# Side-chain edits in a minibinder for arylmalonate decarboxylase

Target, arylmalonate decarboxylase: MGDALAWRRKYGIVTPSTNTMVQPDYDNLRPPGVTNHIARMHIPDEPVRSDDDFNELIRRIDVALEDAIDRVLTCRPQHLILGISAESIWGGGTEPSRKIAKRIKARAGDLPVTQAADALPAAFQAMGIRKKIGLVTPYFPVAQKHLDAFFAEFGLQVARAEHLCGEGPVEIGYISEQRLIAALKKVDGDDIDGIVQFGANLAMQRVAAEGERWLNKPVLAVNTVTYWHALRTGGIADKVHGFGRIMWEH

Starting binder: GLLTPDEIEEVADEIVDEVADHVNDFADETGAGSAVIEIRLTDADGDVMMIYLWVDLDDGGEDLAKVLAIVGRKVRSFAADTSSVTAEITVKPD

Folding the sequences together gives this model.
Amino acid sequence: MGDALAWRRKYGIVTPSTNTMVQPDYDNLRPPGVTNHIARMHIPDEPVRSDDDFNELIRRIDVALEDAIDRVLTCRPQHLILGISAESIWGGGTEPSRKIAKRIKARAGDLPVTQAADALPAAFQAMGIRKKIGLVTPYFPVAQKHLDAFFAEFGLQVARAEHLCGEGPVEIGYISEQRLIAALKKVDGDDIDGIVQFGANLAMQRVAAEGERWLNKPVLAVNTVTYWHALRTGGIADKVHGFGRIMWEH
Amino acid sequence: GLLTPDEIEEVADEIVDEVADHVNDFADETGAGSAVIEIRLTDADGDVMMIYLWVDLDDGGEDLAKVLAIVGRKVRSFAADTSSVTAEITVKPD
């Protein structure tokens, strides 16, 4: 099963080398007997503002994905987590995520794999998100059409979005708590079932959890939801208080 | 061999019809105003796609038509590079 410290489950995680939030966000949620091991896909910290910039980012991830998968597999994890976001939705609803999953299967066989495209719809069901959401992302408005197509595949309309326009992958992690709180307020309204935060390098985990209390509706940070789903599909039912209702009540 | 375009359309149509039948049976049996649809698609390699959709049953069928269109698109996408697709369909209370 697992080794002496991972007697319940060993997770292998792949994330871009510029990401600074996936590792600490997952570690905050890690129960006893679970370990997380991260391989980083090398990408440069270059601006991502346009469709062409996103296409270049995706191409660099395409070059780096299999090497990172091979590296994380050497420690023999029992379950893989893909800690990415924009790369899994660009250009076709959920199809980009499915293509990535097939590439991972070619390397990892039948090893369970978790990504946001699987985790988010499960969280929507658990939290009673049915038709309309508010959306917070670190991207530029050019991402809107891809995000609309992605959420439409779950029967969801993005009623309002706040794109925080992070200048580059690393800079996204520097977006202040004050800006995140303001974004939640801008997208909230009586017409939405909940707020979804997409983008794996926003420091949203704690802000989302607090926002749920003040707004009295679900606020789903993508890193929290992704790790939650990896735990639950891995047979780990531990509840963790303080990181939102998804982790405490589901 | 791989499913042809005509076969993909046939599989998608069959699964959409089956989902519609399950939803209509649920609505007839329960009188419920909404439902959650869960579909587990499995391809020839054993790969799985889970589909979760909420449907409003109190609007004269308008939402169901939209939801079934989503199902059809997802089945066609899933079937594009495989020799078979099977579906396990569950409809349950909101």

All structures and outcomes here were computed, and none was confirmed by experiment.

## K to L at position 74

In the starting design, the first reference, K74 on helix 2 hydrogen-bonded to target T94 and formed a salt bridge with target E153. With leucine there, the predicted interaction kept about the strength of the reference. L74 rested against E153, while binder S77 gained a hydrogen bond to target R98 and binder Y52 lost its packing against target A122. The lysine's polar contacts were apparently replaceable. The reference kept K74.

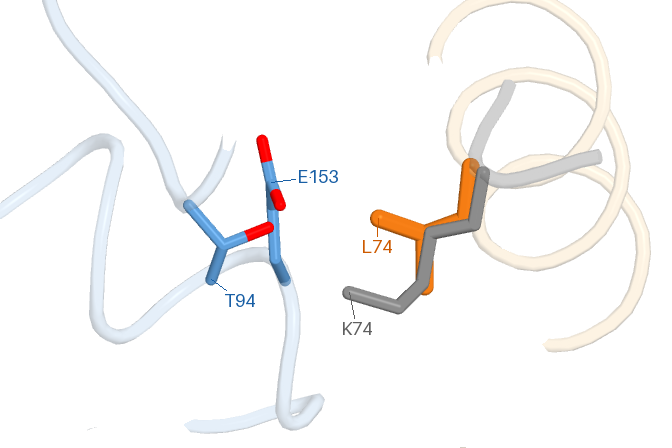
K to L at position 74, with the old side chain gray, the new one orange, and target T94 and E153 blue. The close-ups each come from a single predicted structure, whose polar contacts are dashed; a bond that most other predictions lack is treated as absent in the text.

## S to A at position 77 and D to P at position 94

Binder S77, on helix 2, hydrogen-bonded to target E95 and made a backbone hydrogen bond with R98; binder D94, in the terminal loop, paired with target R130. Upon both edits, the complex was predicted to form far less readily. The mutant could not be placed reliably on the target, so its contacts offered no explanation, and neither edit could be singled out. Both were dropped.

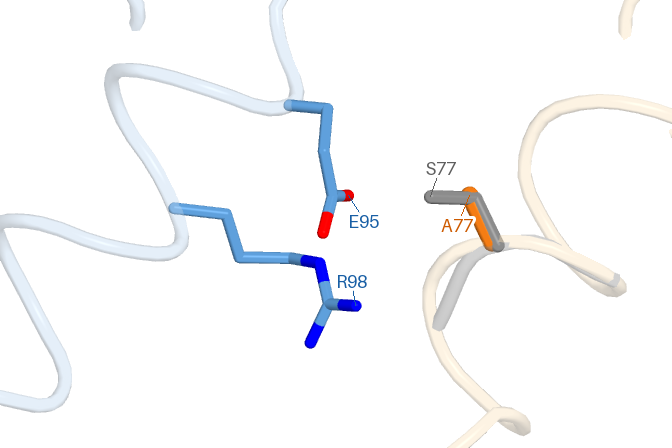
S to A at position 77, with the mutant laid onto the reference pose beside target E95 and R98.

## M to A at position 49 and D to L at position 63

Binder M49, on strand 2, lay against target R98, and binder D63, on helix 2, formed a salt bridge with target K131. Of the reference and this mutant, the better predicted binder was the reference, by far. A49 only grazed R98, and L63 made no lasting contact. Lost packing, lost charge pairing or both could have been responsible. Neither edit was kept.

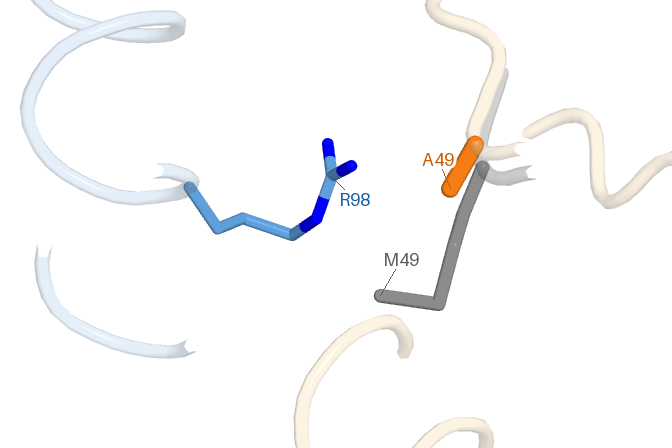
M to A at position 49, beside target R98.

## D to E at position 45

D45, in a binder loop, made a backbone hydrogen bond with target K105. Lengthening it to glutamate left the modelled hold on the target about as it was. E45 merely brushed K105, which suggested that the bond had contributed little. The reference was unchanged.

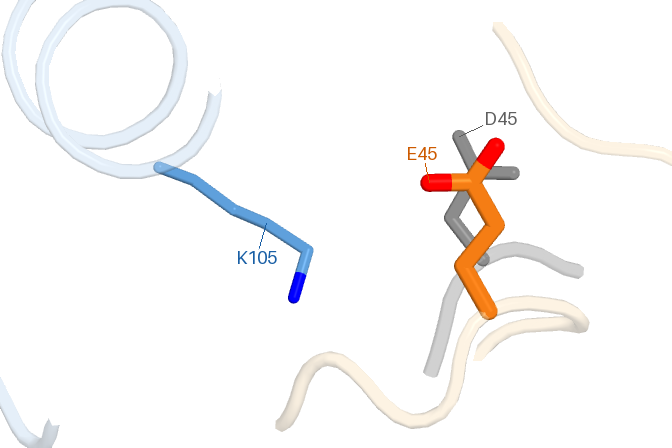
D to E at position 45, near target K105.

## D to N at position 81 and D to Q at position 94

These edits replaced acids in the binder's loops with neutral amides. D81 had scarcely reached target K102, whereas D94 had its salt bridge to target R130. The mutant's predicted affinity sank far below that of the reference. No dependable binding arrangement emerged, and the edits were discarded. Both mutants lacking D94 had fared badly, hinting that its charge mattered, although each carried a second edit.

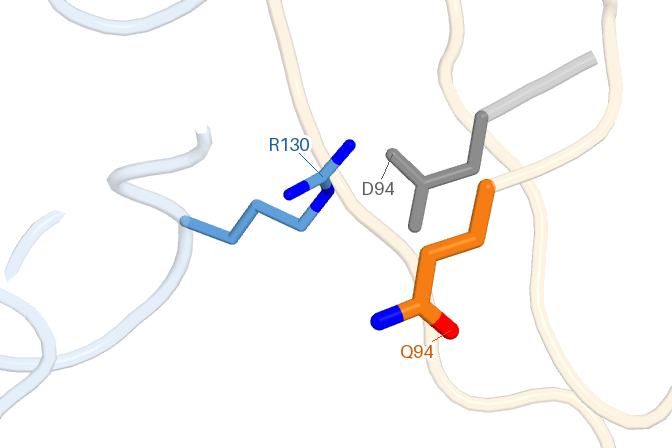
D to Q at position 94, with target R130.

## K to R at position 74

Arginine preserved the positive charge of binder K74, which had contacted target T94 and E153. The predicted interaction gained strength over the reference. R74 gave up T94 but kept the salt bridge, packed against E153 and hydrogen-bonded to its backbone. The longer side chain, with its broad guanidinium group, probably reached a backbone acceptor that lysine had missed. This mutant became the reference.

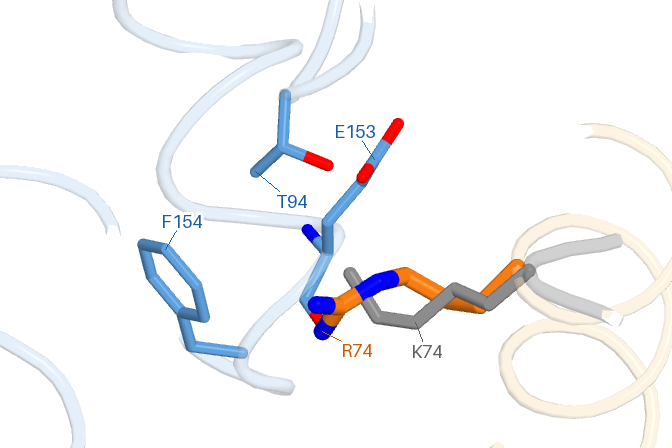
K to R at position 74, among target T94, E153 and F154.

## V to N at position 36 and E to V at position 38

Both positions lay on binder strand 1. In the new reference, V36 only skimmed target Q125, and E38 no longer had a consistent partner. Upon the paired edits, the modelled complex formed more readily. N36 packed against Q125, and V38 touched it lightly. An amide may have suited the glutamine better, or valine may have steadied the strand in place of an unpaired acid; the effects were not separated. Both edits joined R74 in the reference.

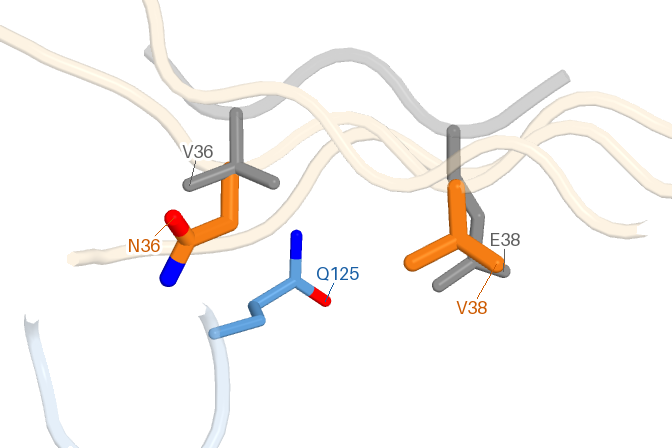
V to N at position 36 and E to V at position 38, beside target Q125.

## W to Y at position 54

Binder W54, on strand 2, leaned on target loop residues R130 and K131. Between the reference and the tyrosine mutant, neither was clearly the better predicted binder. Y54 met the same residues, so a smaller aromatic ring seemed sufficient against these long side chains. W54 stayed.

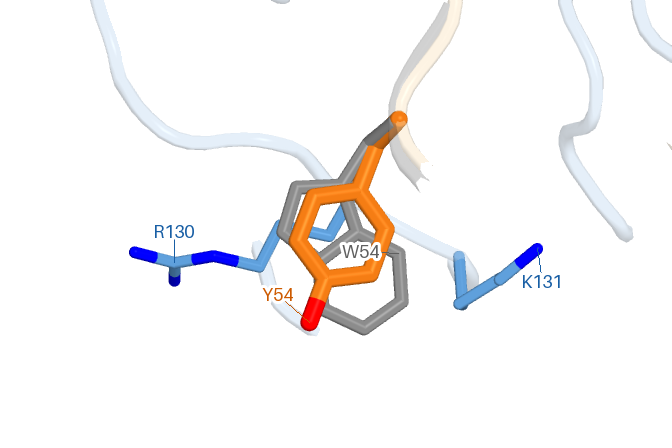
W to Y at position 54, with target R130 and K131.

## P to A at position 5

P5, on binder helix 1, had no persistent contact with the target. Alanine left the computed hold essentially where it had been. A5 also stayed clear of the target, which likely explained the indifference. The reference retained proline.

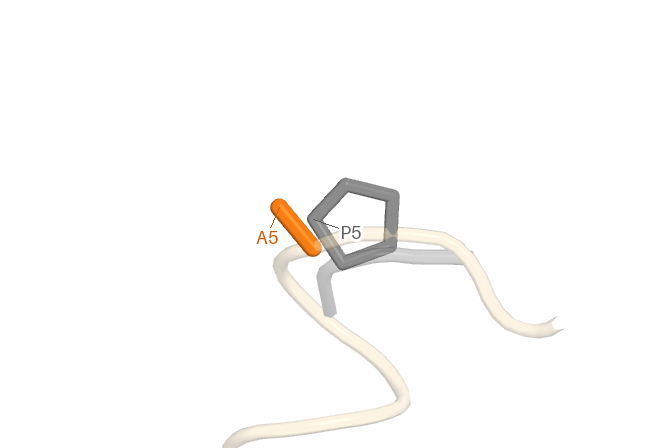
P to A at position 5, with no target residue close enough to draw.

## I to H at position 70

Binder I70, a turn before R74 on helix 2, also packed against target E153. With histidine, the expected affinity fell far below that of the reference. H70 still lay against E153 and even hydrogen-bonded to its backbone, so the contacts did not explain the loss. Burying a polar ring may have cost more than the bond returned. I70 remained.

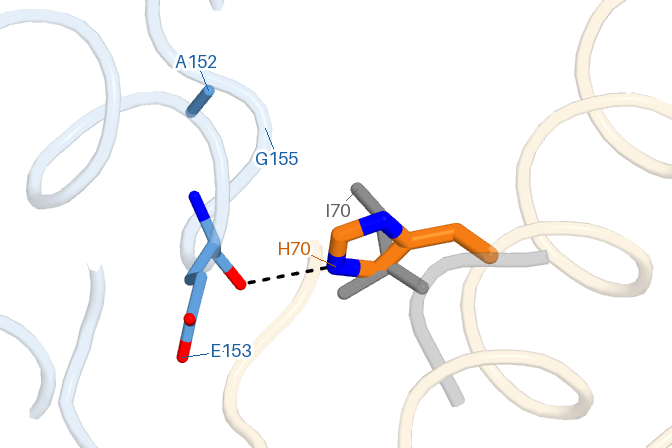
I to H at position 70, near target A152, E153 and G155.

## R to Q at position 74

Binder R74 engaged target E153 through packing, a salt bridge and a hydrogen bond to its backbone. The glutamine mutant's predicted interaction roughly matched the reference in strength. Q74 preserved only the bond to the backbone, while neighbouring binder R73 took up a salt bridge with E153. Arginine and glutamine shared a bond that lysine and leucine lacked, making it the likelier source of the earlier gain, though R73 may have compensated here. R74 was retained.

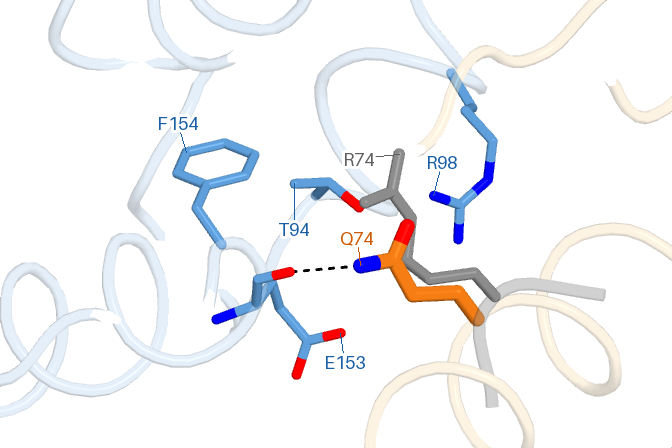
R to Q at position 74, with target T94, R98, E153 and F154.

## L to M at position 53 and R to D at position 74

Binder L53, on strand 2, sat against target F154, next to the E153 held by binder R74. After both edits, the complex was predicted to form much less readily. M53 still met F154, but D74 lost the arginine's contacts and brought a negative charge close to E153. Repulsion was the plausible cause, although a cost from methionine could not be excluded. Neither edit went forward.

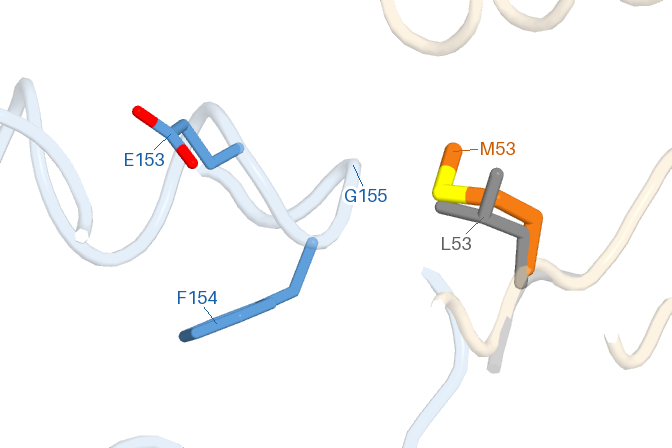
L to M at position 53, beside target E153, F154 and G155.

## D to E at position 47 and I to M at position 70

Binder D47, on strand 2, packed and formed a salt bridge with target K105, while binder I70 rested on target E153. Of the two designs, the reference was the better predicted binder. E47 preserved the contacts with K105, whereas M70 shifted to target G155. That shift, together with the histidine result, pointed toward position 70 without isolating it. The reference stood.

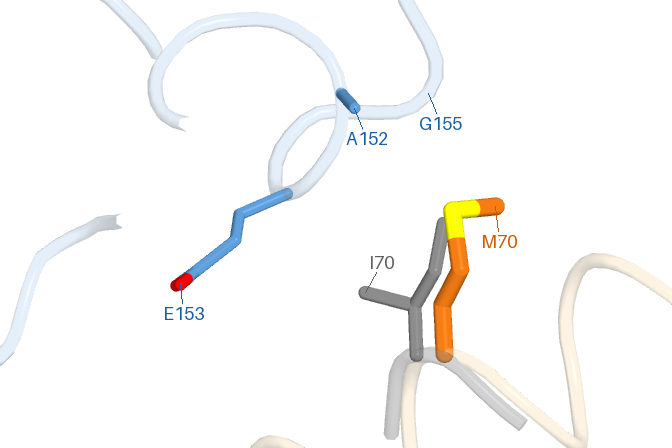
I to M at position 70, near target A152, E153 and G155.

## Y to R at position 52

Binder Y52, on strand 2, covered the target's helical residues P121, A122 and Q125. Arginine left the predicted hold much the same. R52 covered that patch too, its long side chain presumably standing in for the ring. Y52 was kept.

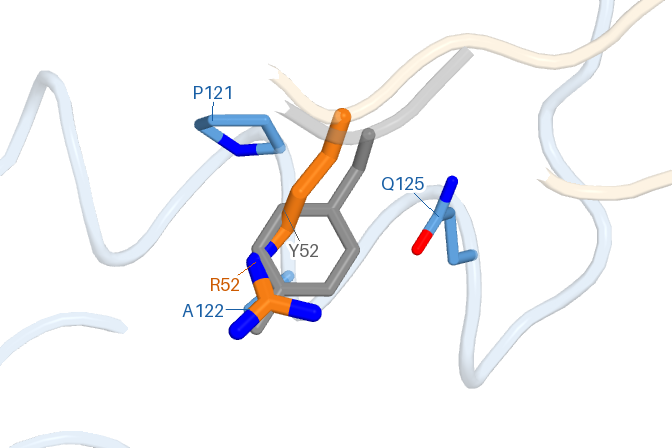
Y to R at position 52, with target P121, A122 and Q125.

## V to Y at position 67

V67, on binder helix 2, made only glancing contact with target K131. The tyrosine mutant's computed affinity dropped far below that of the reference. Y67 hydrogen-bonded to K131 and to the backbone of target G155, and packed against that glycine. These added contacts did not account for the result; perhaps the bulky ring disturbed the surrounding fit. The edit was dropped.

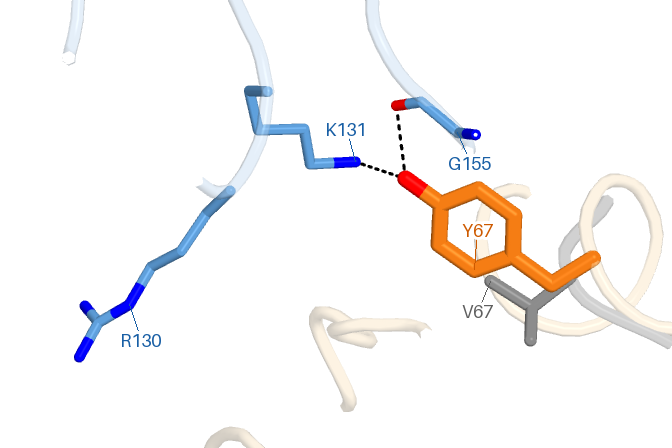
V to Y at position 67, among target R130, K131 and G155.

## The best design and what the target wanted

The best design carried V to N at position 36, E to V at position 38 and K to R at position 74. It was predicted to bind far better than the start, with a confidently modelled interface.

Final binder: GLLTPDEIEEVADEIVDEVADHVNDFADETGAGSANIVIRLTDADGDVMMIYLWVDLDDGGEDLAKVLAIVGRRVRSFAADTSSVTAEITVKPD

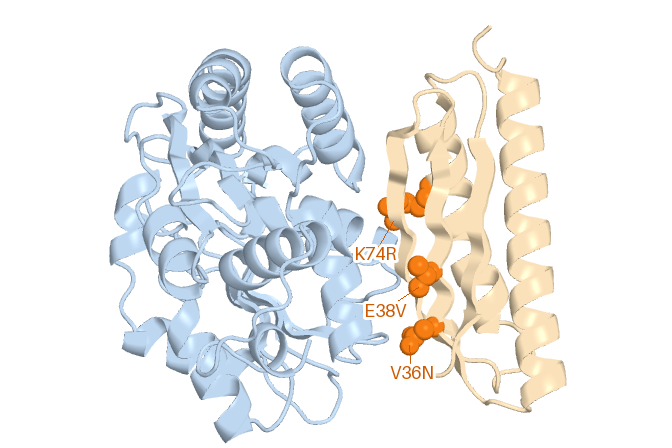
The final complex, with the target pale blue, the binder pale orange and side chains that differ from the start as orange spheres.

On binder helix 2, the predictions favored isoleucine at 70 against target E153, and arginine or glutamine at 74 to reach that residue's backbone. On the strands, they favored N36 with V38 near target Q125, which also made a backbone hydrogen bond with binder I37. Packing came from tyrosine or arginine at 52 over target P121, A122 and Q125, leucine at 53 against target F154, and an aromatic ring at 54 against target R130 and K131.

Around these contacts, binder acids D47, D63 and D94 paired with target K105, K131 and R130, respectively, and binder S77 hydrogen-bonded to target R98. The predictions favored keeping these and binder M49, though each was changed only alongside another edit. They argued against an acid at 74, histidine and possibly methionine at 70, and tyrosine at 67, even where the new side chain added hydrogen bonds.